Side-chain swaps in a nanobody against a phage tail tube protein

The target was a tail tube protein from an unclassified Caudoviricetes phage.

Target sequence: MEKLRRIMIGEKTYPFKIDLNVLEMVQEKYGSVKAFERELFGWRYRKDAEGKQMYSSDGVPMIYIVEPAVTAVKMILPAAVMEGLQIEADEHNRQMEEITEDYILHNCNVPYMDLCVMLQEEFSRCFAAKK

Starting nanobody, numbered sequentially along the chain: QVQLQESGGGLVQAGGSLRVSCAASGRTFGYYTMAWFRQAPGKEREFLAAMNNDGRTAYGDSVRGRFTISRDYAKNSVDLQLDGLRPEDTAVYYCAASPLSFLVADEEAYLYWGQGTQVTVSS

Structure prediction before any mutation:
Amino acid sequence: MEKLRRIMIGEKTYPFKIDLNVLEMVQEKYGSVKAFERELFGWRYRKDAEGKQMYSSDGVPMIYIVEPAVTAVKMILPAAVMEGLQIEADEHNRQMEEITEDYILHNCNVPYMDLCVMLQEEFSRCFAAKK
Amino acid sequence: QVQLQESGGGLVQAGGSLRVSCAASGRTFGYYTMAWFRQAPGKEREFLAAMNNDGRTAYGDSVRGRFTISRDYAKNSVDLQLDGLRPEDTAVYYCAASPLSFLVADEEAYLYWGQGTQVTVSS
Repeated sequence: MEKLRRIMIGEKTYPFKIDLNVLEMVQEKYGSVKAFERELFGWRYRKDAEGKQMYSSDGVPMIYIVEPAVTAVKMILPAAVMEGLQIEADEHNRQMEEITEDYILHNCNVPYMDLCVMLQEEFSRCFAAKK
Repeated sequence: QVQLQESGGGLVQAGGSLRVSCAASGRTFGYYTMAWFRQAPGKEREFLAAMNNDGRTAYGDSVRGRFTISRDYAKNSVDLQLDGLRPEDTAVYYCAASPLSFLVADEEAYLYWGQGTQVTVSS
């Protein structure tokens, strides 16, 4: 069984996971998982002088990086933590710890760019080849 | 979280072959798009090849047909086979990793980088 990744919030660590339940919330809010990915990873298409998206000769999109959108991080961090807590509660046959989105957002002390990388890695896990 | 270490560089005669390897550590190796870049003195870093987490590949124009990227999931390594080497292939070769799920050639999309391995091609 794969153990859940954890993140420091306040004075203790909390599990977090991005799975189909979280991706459904992402899709409902952003219209597509790809639209959310652009905001969470902070990337944009490079455009030519005529405003068209640029591609390499191999058909690979050309992009540039911007800062990850705080709004995307604020959406997915509480969702992922609550999903992790629900999974652990289910595995131990107990009630999920009650926690609010505001508590998670106020008390996550992880530096912003480190937090972004943690969330990006967990998001990418969803699309990796199976193990 | 991913650490990358290149090896296999060295001196080779023009027309020869060389294999550079990138050992990756960390639980996320299989999630990442892996790439090779190179940089010659005084030049900008150049994209050579990438392989995404489902095995699709892309190559830079200058090396397509001569270089081959491969991934060994059992060893957590990404290799670049360099064939038909020319003096202009002389450079430091860098391994890089990106969390993006698609092939990308832009170096700014790569979060993790190795320290590089020198490849020198003599005439």

All structures and binding effects were model predictions, and experiments might show otherwise.

The first mutant combined Y32K and L103Y. The binder's Tyr32, in CDR1, had hydrogen-bonded to target Glu121, and Leu103, in CDR3, had rested on target Val60. Prediction placed the pair far below the starting design. No reliable bound structure emerged, so neither swap could be singled out.

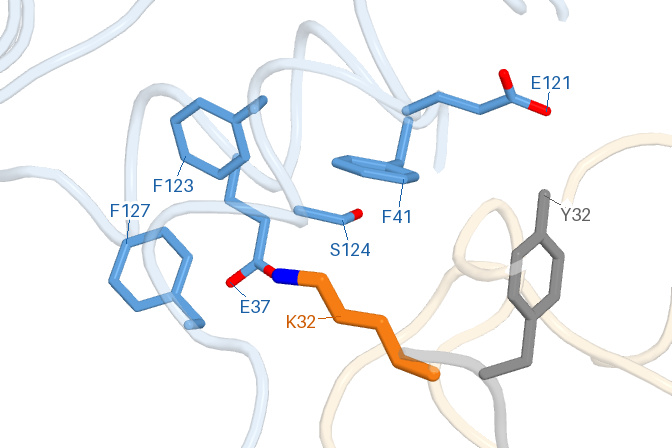
Y32K near target Glu121 and Ser124, with the old side chain gray, the new one orange and target residues blue. These views use one predicted model apiece and draw its polar contacts as dashes; the text follows the consensus of the predictions, so the two can differ.

Y31I, P99L and D106E came next. Tyr31 had lain against target Ser124, Arg125 and Ala128, Pro99 had contacted target Phe41 and Ser124, and Asp106 had held target Arg46 and Ile63. Binding was expected to be stronger, and this became the best design so far. Ile31 and Leu99 both packed against target Glu121, while Glu106 lost the Arg46 salt bridge but kept a hydrogen bond to the Ile63 backbone. Aliphatic packing along the target helix may have helped, though no swap was isolated.

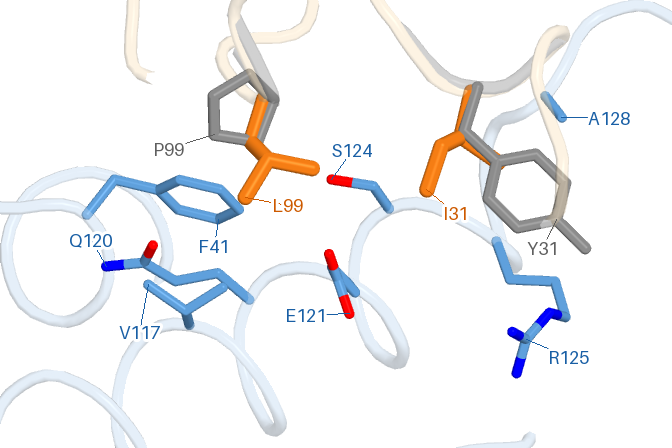
Y31I and P99L near target Phe41, Glu121 and Ser124.

N53S, L100S and S101R were tested together. Asn53, in CDR2, had grazed target residues 127–129, Leu100 had lain on target Phe41 and Trp43, and Ser101 had hydrogen-bonded to target Glu37. With these swaps, modelled binding declined sharply. Arg101 formed a salt bridge with Glu37, but Ser100 lost Phe41, suggesting that the charge pair could not replace hydrophobic cover.

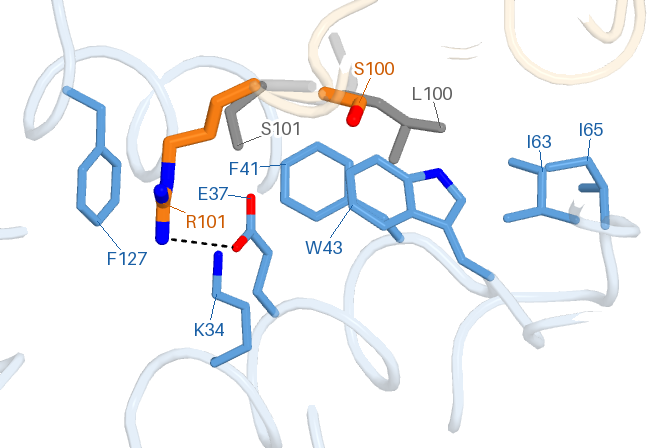
L100S and S101R near target Glu37, Phe41 and Trp43.

G30S changed a CDR1 glycine that had only brushed target Ala128. The predicted consequence was preserved binding, and the swap was not kept. Ser30 remained just as peripheral, which probably explained the tolerance.

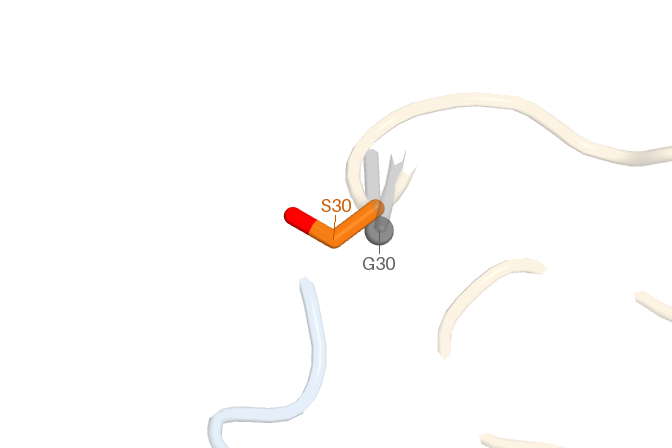
G30S, with no target residue close enough to be drawn.

L99F replaced the leucine lying against target Phe41 and Glu121. It was flagged for a predicted loss of affinity. Phe99 also reached target Gln120, but the binder's Ile31 and Tyr32 lost contacts with Glu121, and Leu100 left target Trp43. The ring may have crowded its neighbors.

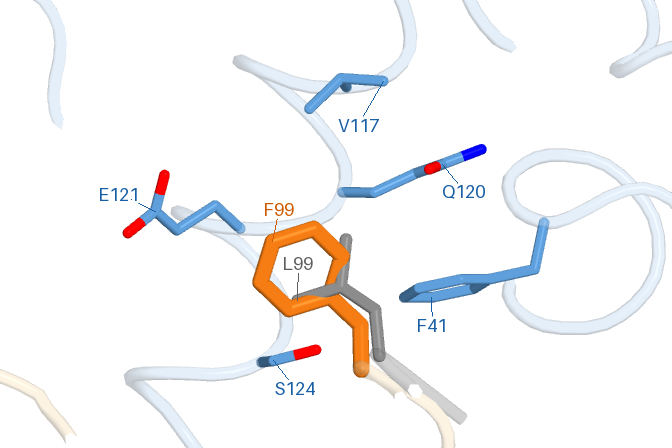
L99F near target Phe41, Gln120 and Glu121.

V104P altered a CDR3 valine that had packed against target Ile63. The mutant was a predicted improvement and became the best design so far. Pro104 only skimmed target Val60 and Ile63, and although Leu99 gained target Gln120, it lost its hydrogen bond with Ser124. The contacts did not explain the gain, but proline may have stiffened the loop in a useful shape.

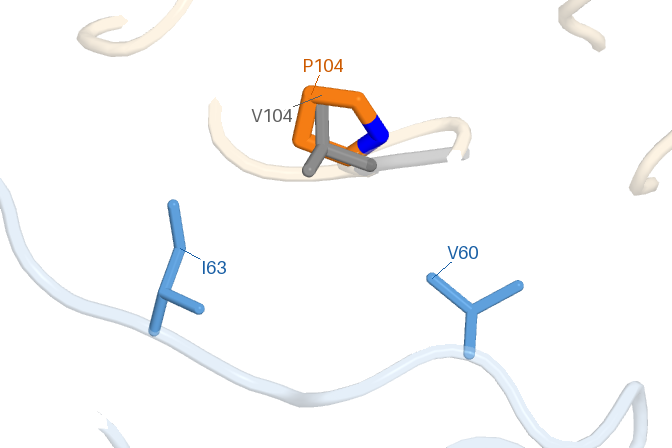
V104P near target Val60 and Ile63.

A58K was paired with L99H. The binder's Ala58 had sat against target Asp58, and Leu99 against target Phe41, Gln120 and Glu121. The model placed this mutant far below the best design so far. It found no dependable binding mode. A polar ring might have suited Phe41 poorly, but the lysine could equally have been responsible.

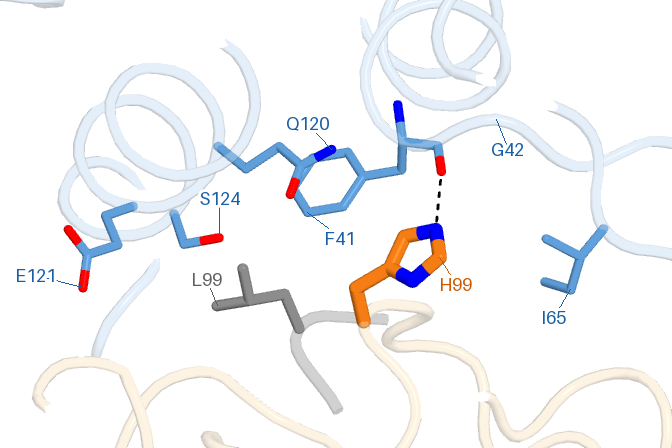
L99H near target Phe41, Gln120 and Glu121.

E108Y replaced a CDR3 glutamate that by now rested on target Ile65. Binding was expected to be much weaker. Tyr108 added hydrogen bonds to target Arg46 and the Ile63 backbone, while the binder's Ala58 lost target Asp58. The richer local contacts did not account for the drop, though removing an acid near Arg46 may have contributed.

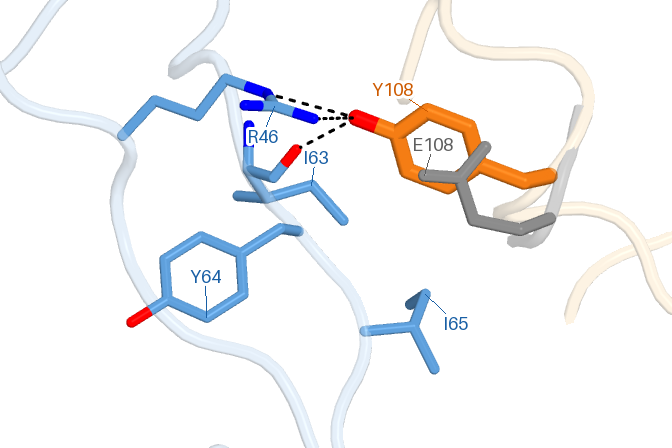
E108Y near target Arg46, Ile63, Tyr64 and Ile65.

N53F, L100M and L103I formed the next mutant. Asn53 had lightly met target residues 127–129, Leu100 had covered target Phe41 and Trp43, and Leu103 had grazed target Val60. Once they were introduced, predicted binding fell steeply. Phe53 packed on target Ala128, Met100 extended to target Ile63 and Ile103 still grazed Val60, leaving no evident cause.

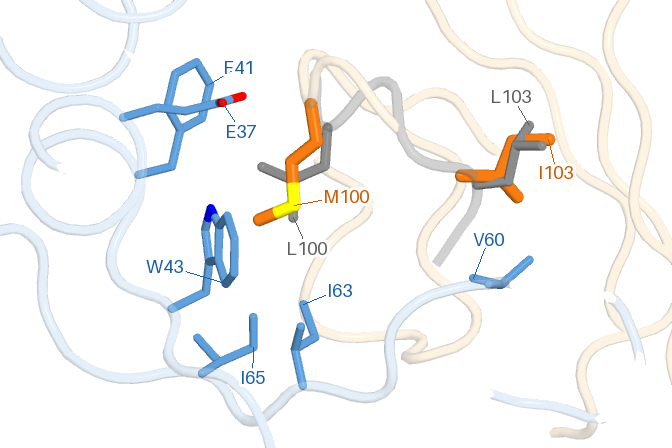
L100M and L103I near target Phe41, Trp43, Val60 and Ile63.

Y59M was combined with L103Y. Tyr59, in CDR2, had made a backbone hydrogen bond to target Asp58, and Leu103 had brushed target Val60. The computed consequence was greatly weakened binding. Met59 kept the bond and Tyr103 packed against Val60, but the binder's Ala58 lost Asp58, hinting that the fit to this target loop had been disturbed.

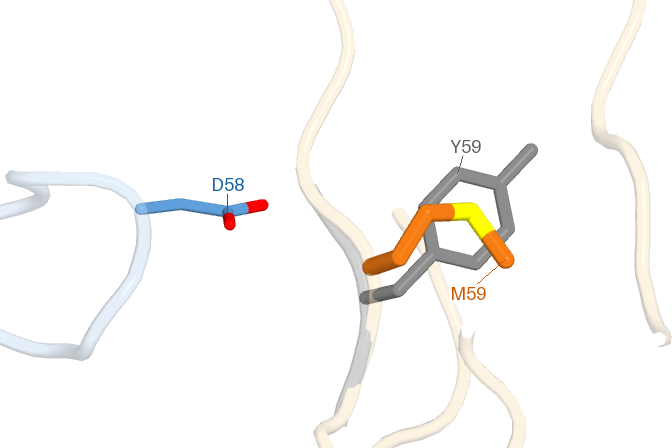
Y59M near target Asp58.

L103W and A109Y changed two CDR3 residues with only light contacts, Leu103 with target Val60 and Ala109 with target Ile63 and Ile65. The pair was flagged for a large predicted affinity loss. No trustworthy complex was obtained, perhaps because there was too little room for the added rings.

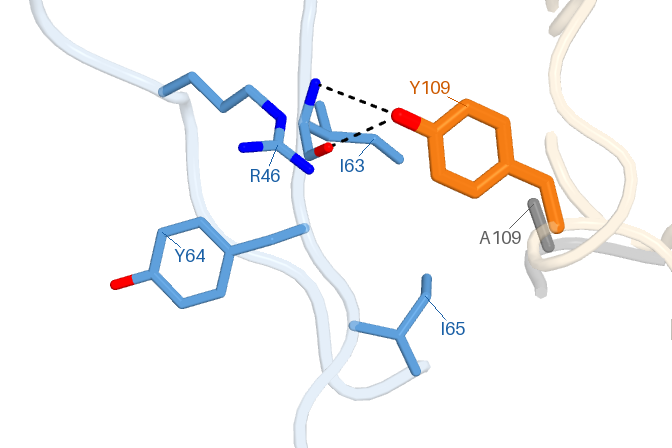
A109Y near target Ile63 and Ile65.

S98A, L99F and E106P all lay in CDR3. Ser98 had lacked a lasting target contact, Leu99 had met target Phe41, Gln120 and Glu121, and Glu106 had hydrogen-bonded to the backbone of target Ile63. The mutant was a major predicted regression. Its placement was uncertain. L99F had already been unfavorable, and proline, lacking a backbone NH, may have disrupted pairing with the target strand.

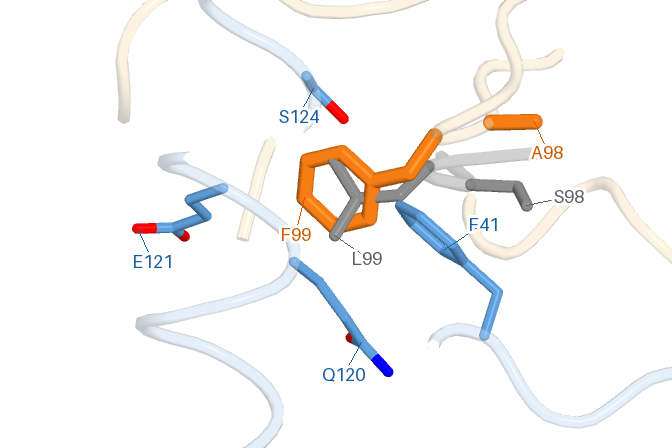
L99F and S98A near target Phe41, Gln120 and Glu121.

L103I was then tested alone, at the leucine skimming target Val60. Prediction put it far below the best design so far. Ile103 made the same faint contact, so the cause was unclear, although branching next to the backbone might have strained the loop. This swap could have accounted for the earlier decline with N53F and L100M.

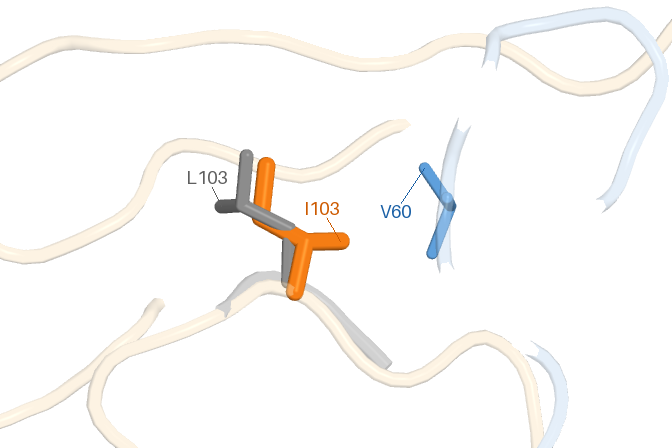
L103I near target Val60.

I31S, F102L and L103F followed. Ile31 had packed against target Glu121, Ser124 and Arg125, Phe102 against target Trp43, Pro61 and Ile63, and Leu103 faintly against Val60. Much weaker binding was expected. Leu102 kept the same partners and Phe103 met Val60, but the binder shifted, Ser31 left its helix contacts, and hydrogen bonds to target Glu121 and Asp58 disappeared. Shrinking residue 31 may have removed an anchor.

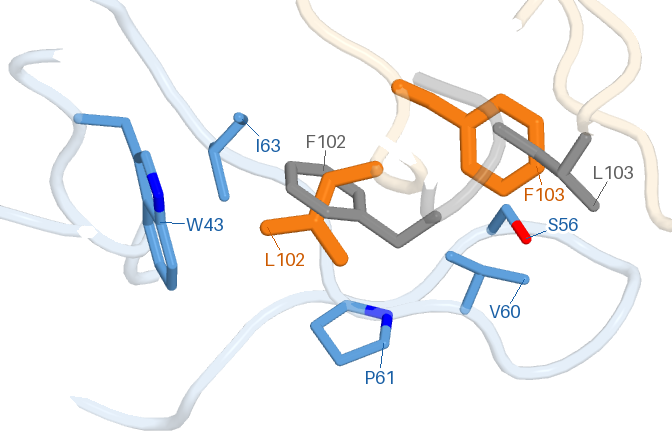
F102L and L103F near target Trp43, Val60, Pro61 and Ile63.

L103F was also paired with P104V. Leu103 had lightly touched target Val60, and Pro104 both Val60 and Ile63. With both swaps in place, modelled binding dropped markedly. Val104 regained Ile63 packing, but Phe103 made only glancing contacts, Phe102 lost target Pro61, and CDR2 loosened from target Asp58. Undoing the favorable proline probably contributed.

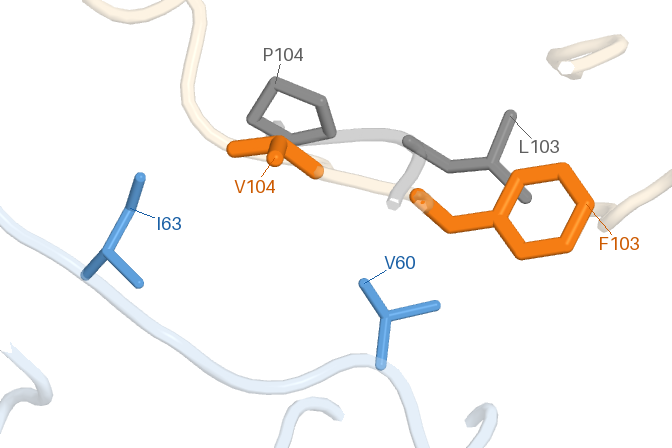
P104V and L103F near target Val60 and Ile63.

F102E and E108D were made together. Phe102 had covered target Trp43, Pro61 and Ile63, and Glu108 had rested on target Ile65. The predicted consequence was weakened binding. Asp108 kept Ile65, whereas Glu102 lost Pro61 and Ile63 and formed a salt bridge with target Lys34 close to the like-charged Glu37. An acid probably suited this largely hydrophobic patch poorly.

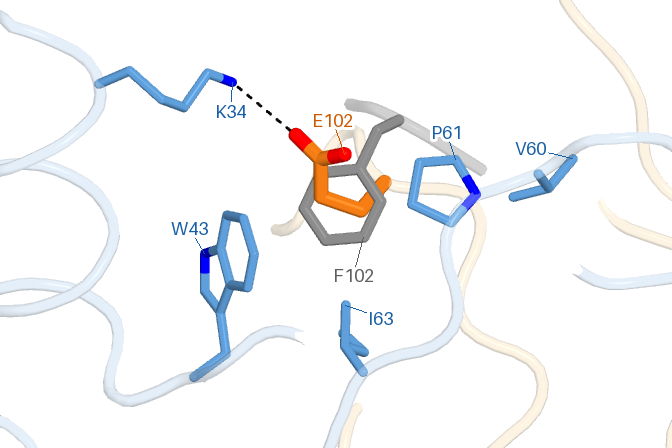
F102E near target Lys34, Trp43, Pro61 and Ile63.

N53R accompanied L103P. Asn53 had been at the fringe of target residues 127–129, and Leu103 at the fringe of target Val60. The mutant was flagged for a predicted affinity gain and became the best design so far. Arg53 packed against target Phe127 and Pro103 against Val60, while the binder's Arg56 and Ser101 gained hydrogen bonds to target Gly59 and Glu37. Arginine can lie favorably on an aromatic ring, and adjacent prolines may have steadied CDR3, but their contributions were not separated.

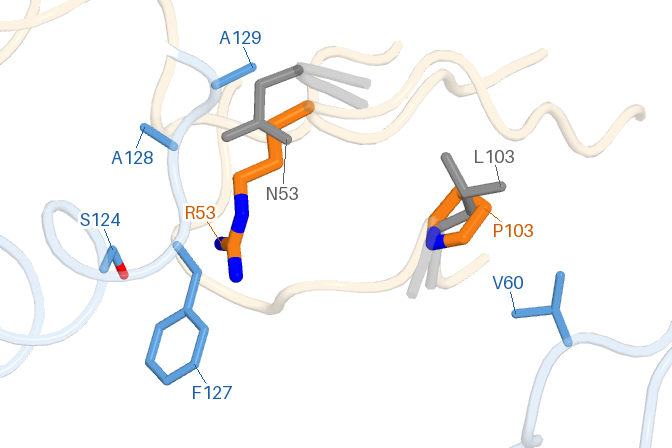
N53R and L103P near target Val60 and Phe127.

Y32F and R56K altered two hydrogen-bonding residues, Tyr32 at target Glu121 and Arg56 at the backbone of target Gly59. The prediction showed essentially no change from the best design so far, which was retained. Phe32 only brushed Glu121, and Lys56 bonded to the backbone of target Asp58 instead. Neither original bond appeared essential.

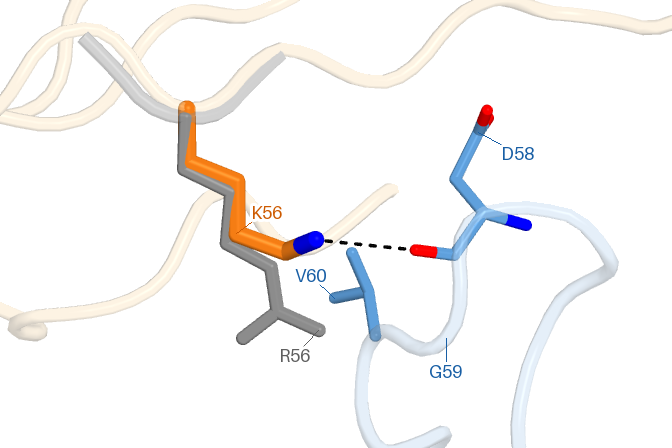
R56K near target Asp58 and Gly59.

The best design overall carried Y31I, N53R, P99L, L103P, V104P and D106E. It was predicted to bind far better than the start, with a confidently modelled interface.

Final sequence: QVQLQESGGGLVQAGGSLRVSCAASGRTFGIYTMAWFRQAPGKEREFLAAMNRDGRTAYGDSVRGRFTISRDYAKNSVDLQLDGLRPEDTAVYYCAASLLSFPPAEEEAYLYWGQGTQVTVSS

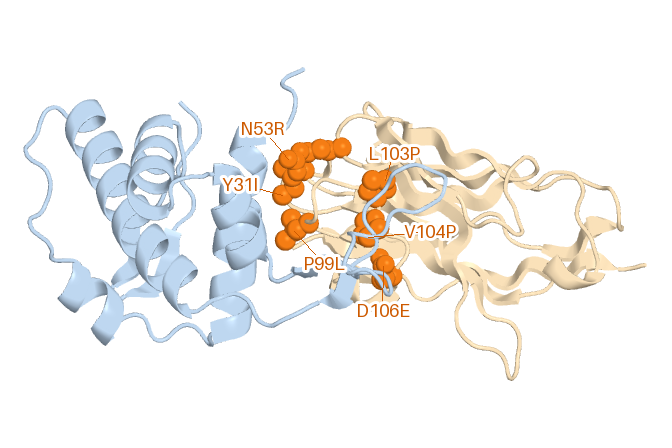
The final complex, with the target pale blue, the binder pale orange and side chains that differ from the start as orange spheres.

The predictions favored hydrophobic CDR3 side chains, with Leu99 on target Phe41, Leu100 on Phe41 and Trp43, and Phe102 on Trp43, Pro61 and Ile63. They also favored prolines at binder positions 103 and 104 near target Val60, and glutamates at 106 and 108 along target Ile63 and Ile65. Around this core, the preferred design placed aliphatic Ile31 on the target's Glu121–Arg125 helix, Arg53 on target Phe127, small polar Ser101 at target Glu37, and Ala58, Tyr59 and Arg64 at target Asp58. Several of these preferences rested on combined swaps or untested positions.

The clearest changes to avoid were phenylalanine at binder position 99, isoleucine at 103 and tyrosine at 108. Aromatic rings at 103 and polar residues at 99, 100 or 102 were also disfavored, though tested only in combination. Added salt bridges or hydrogen bonds did not by themselves secure better predicted binding.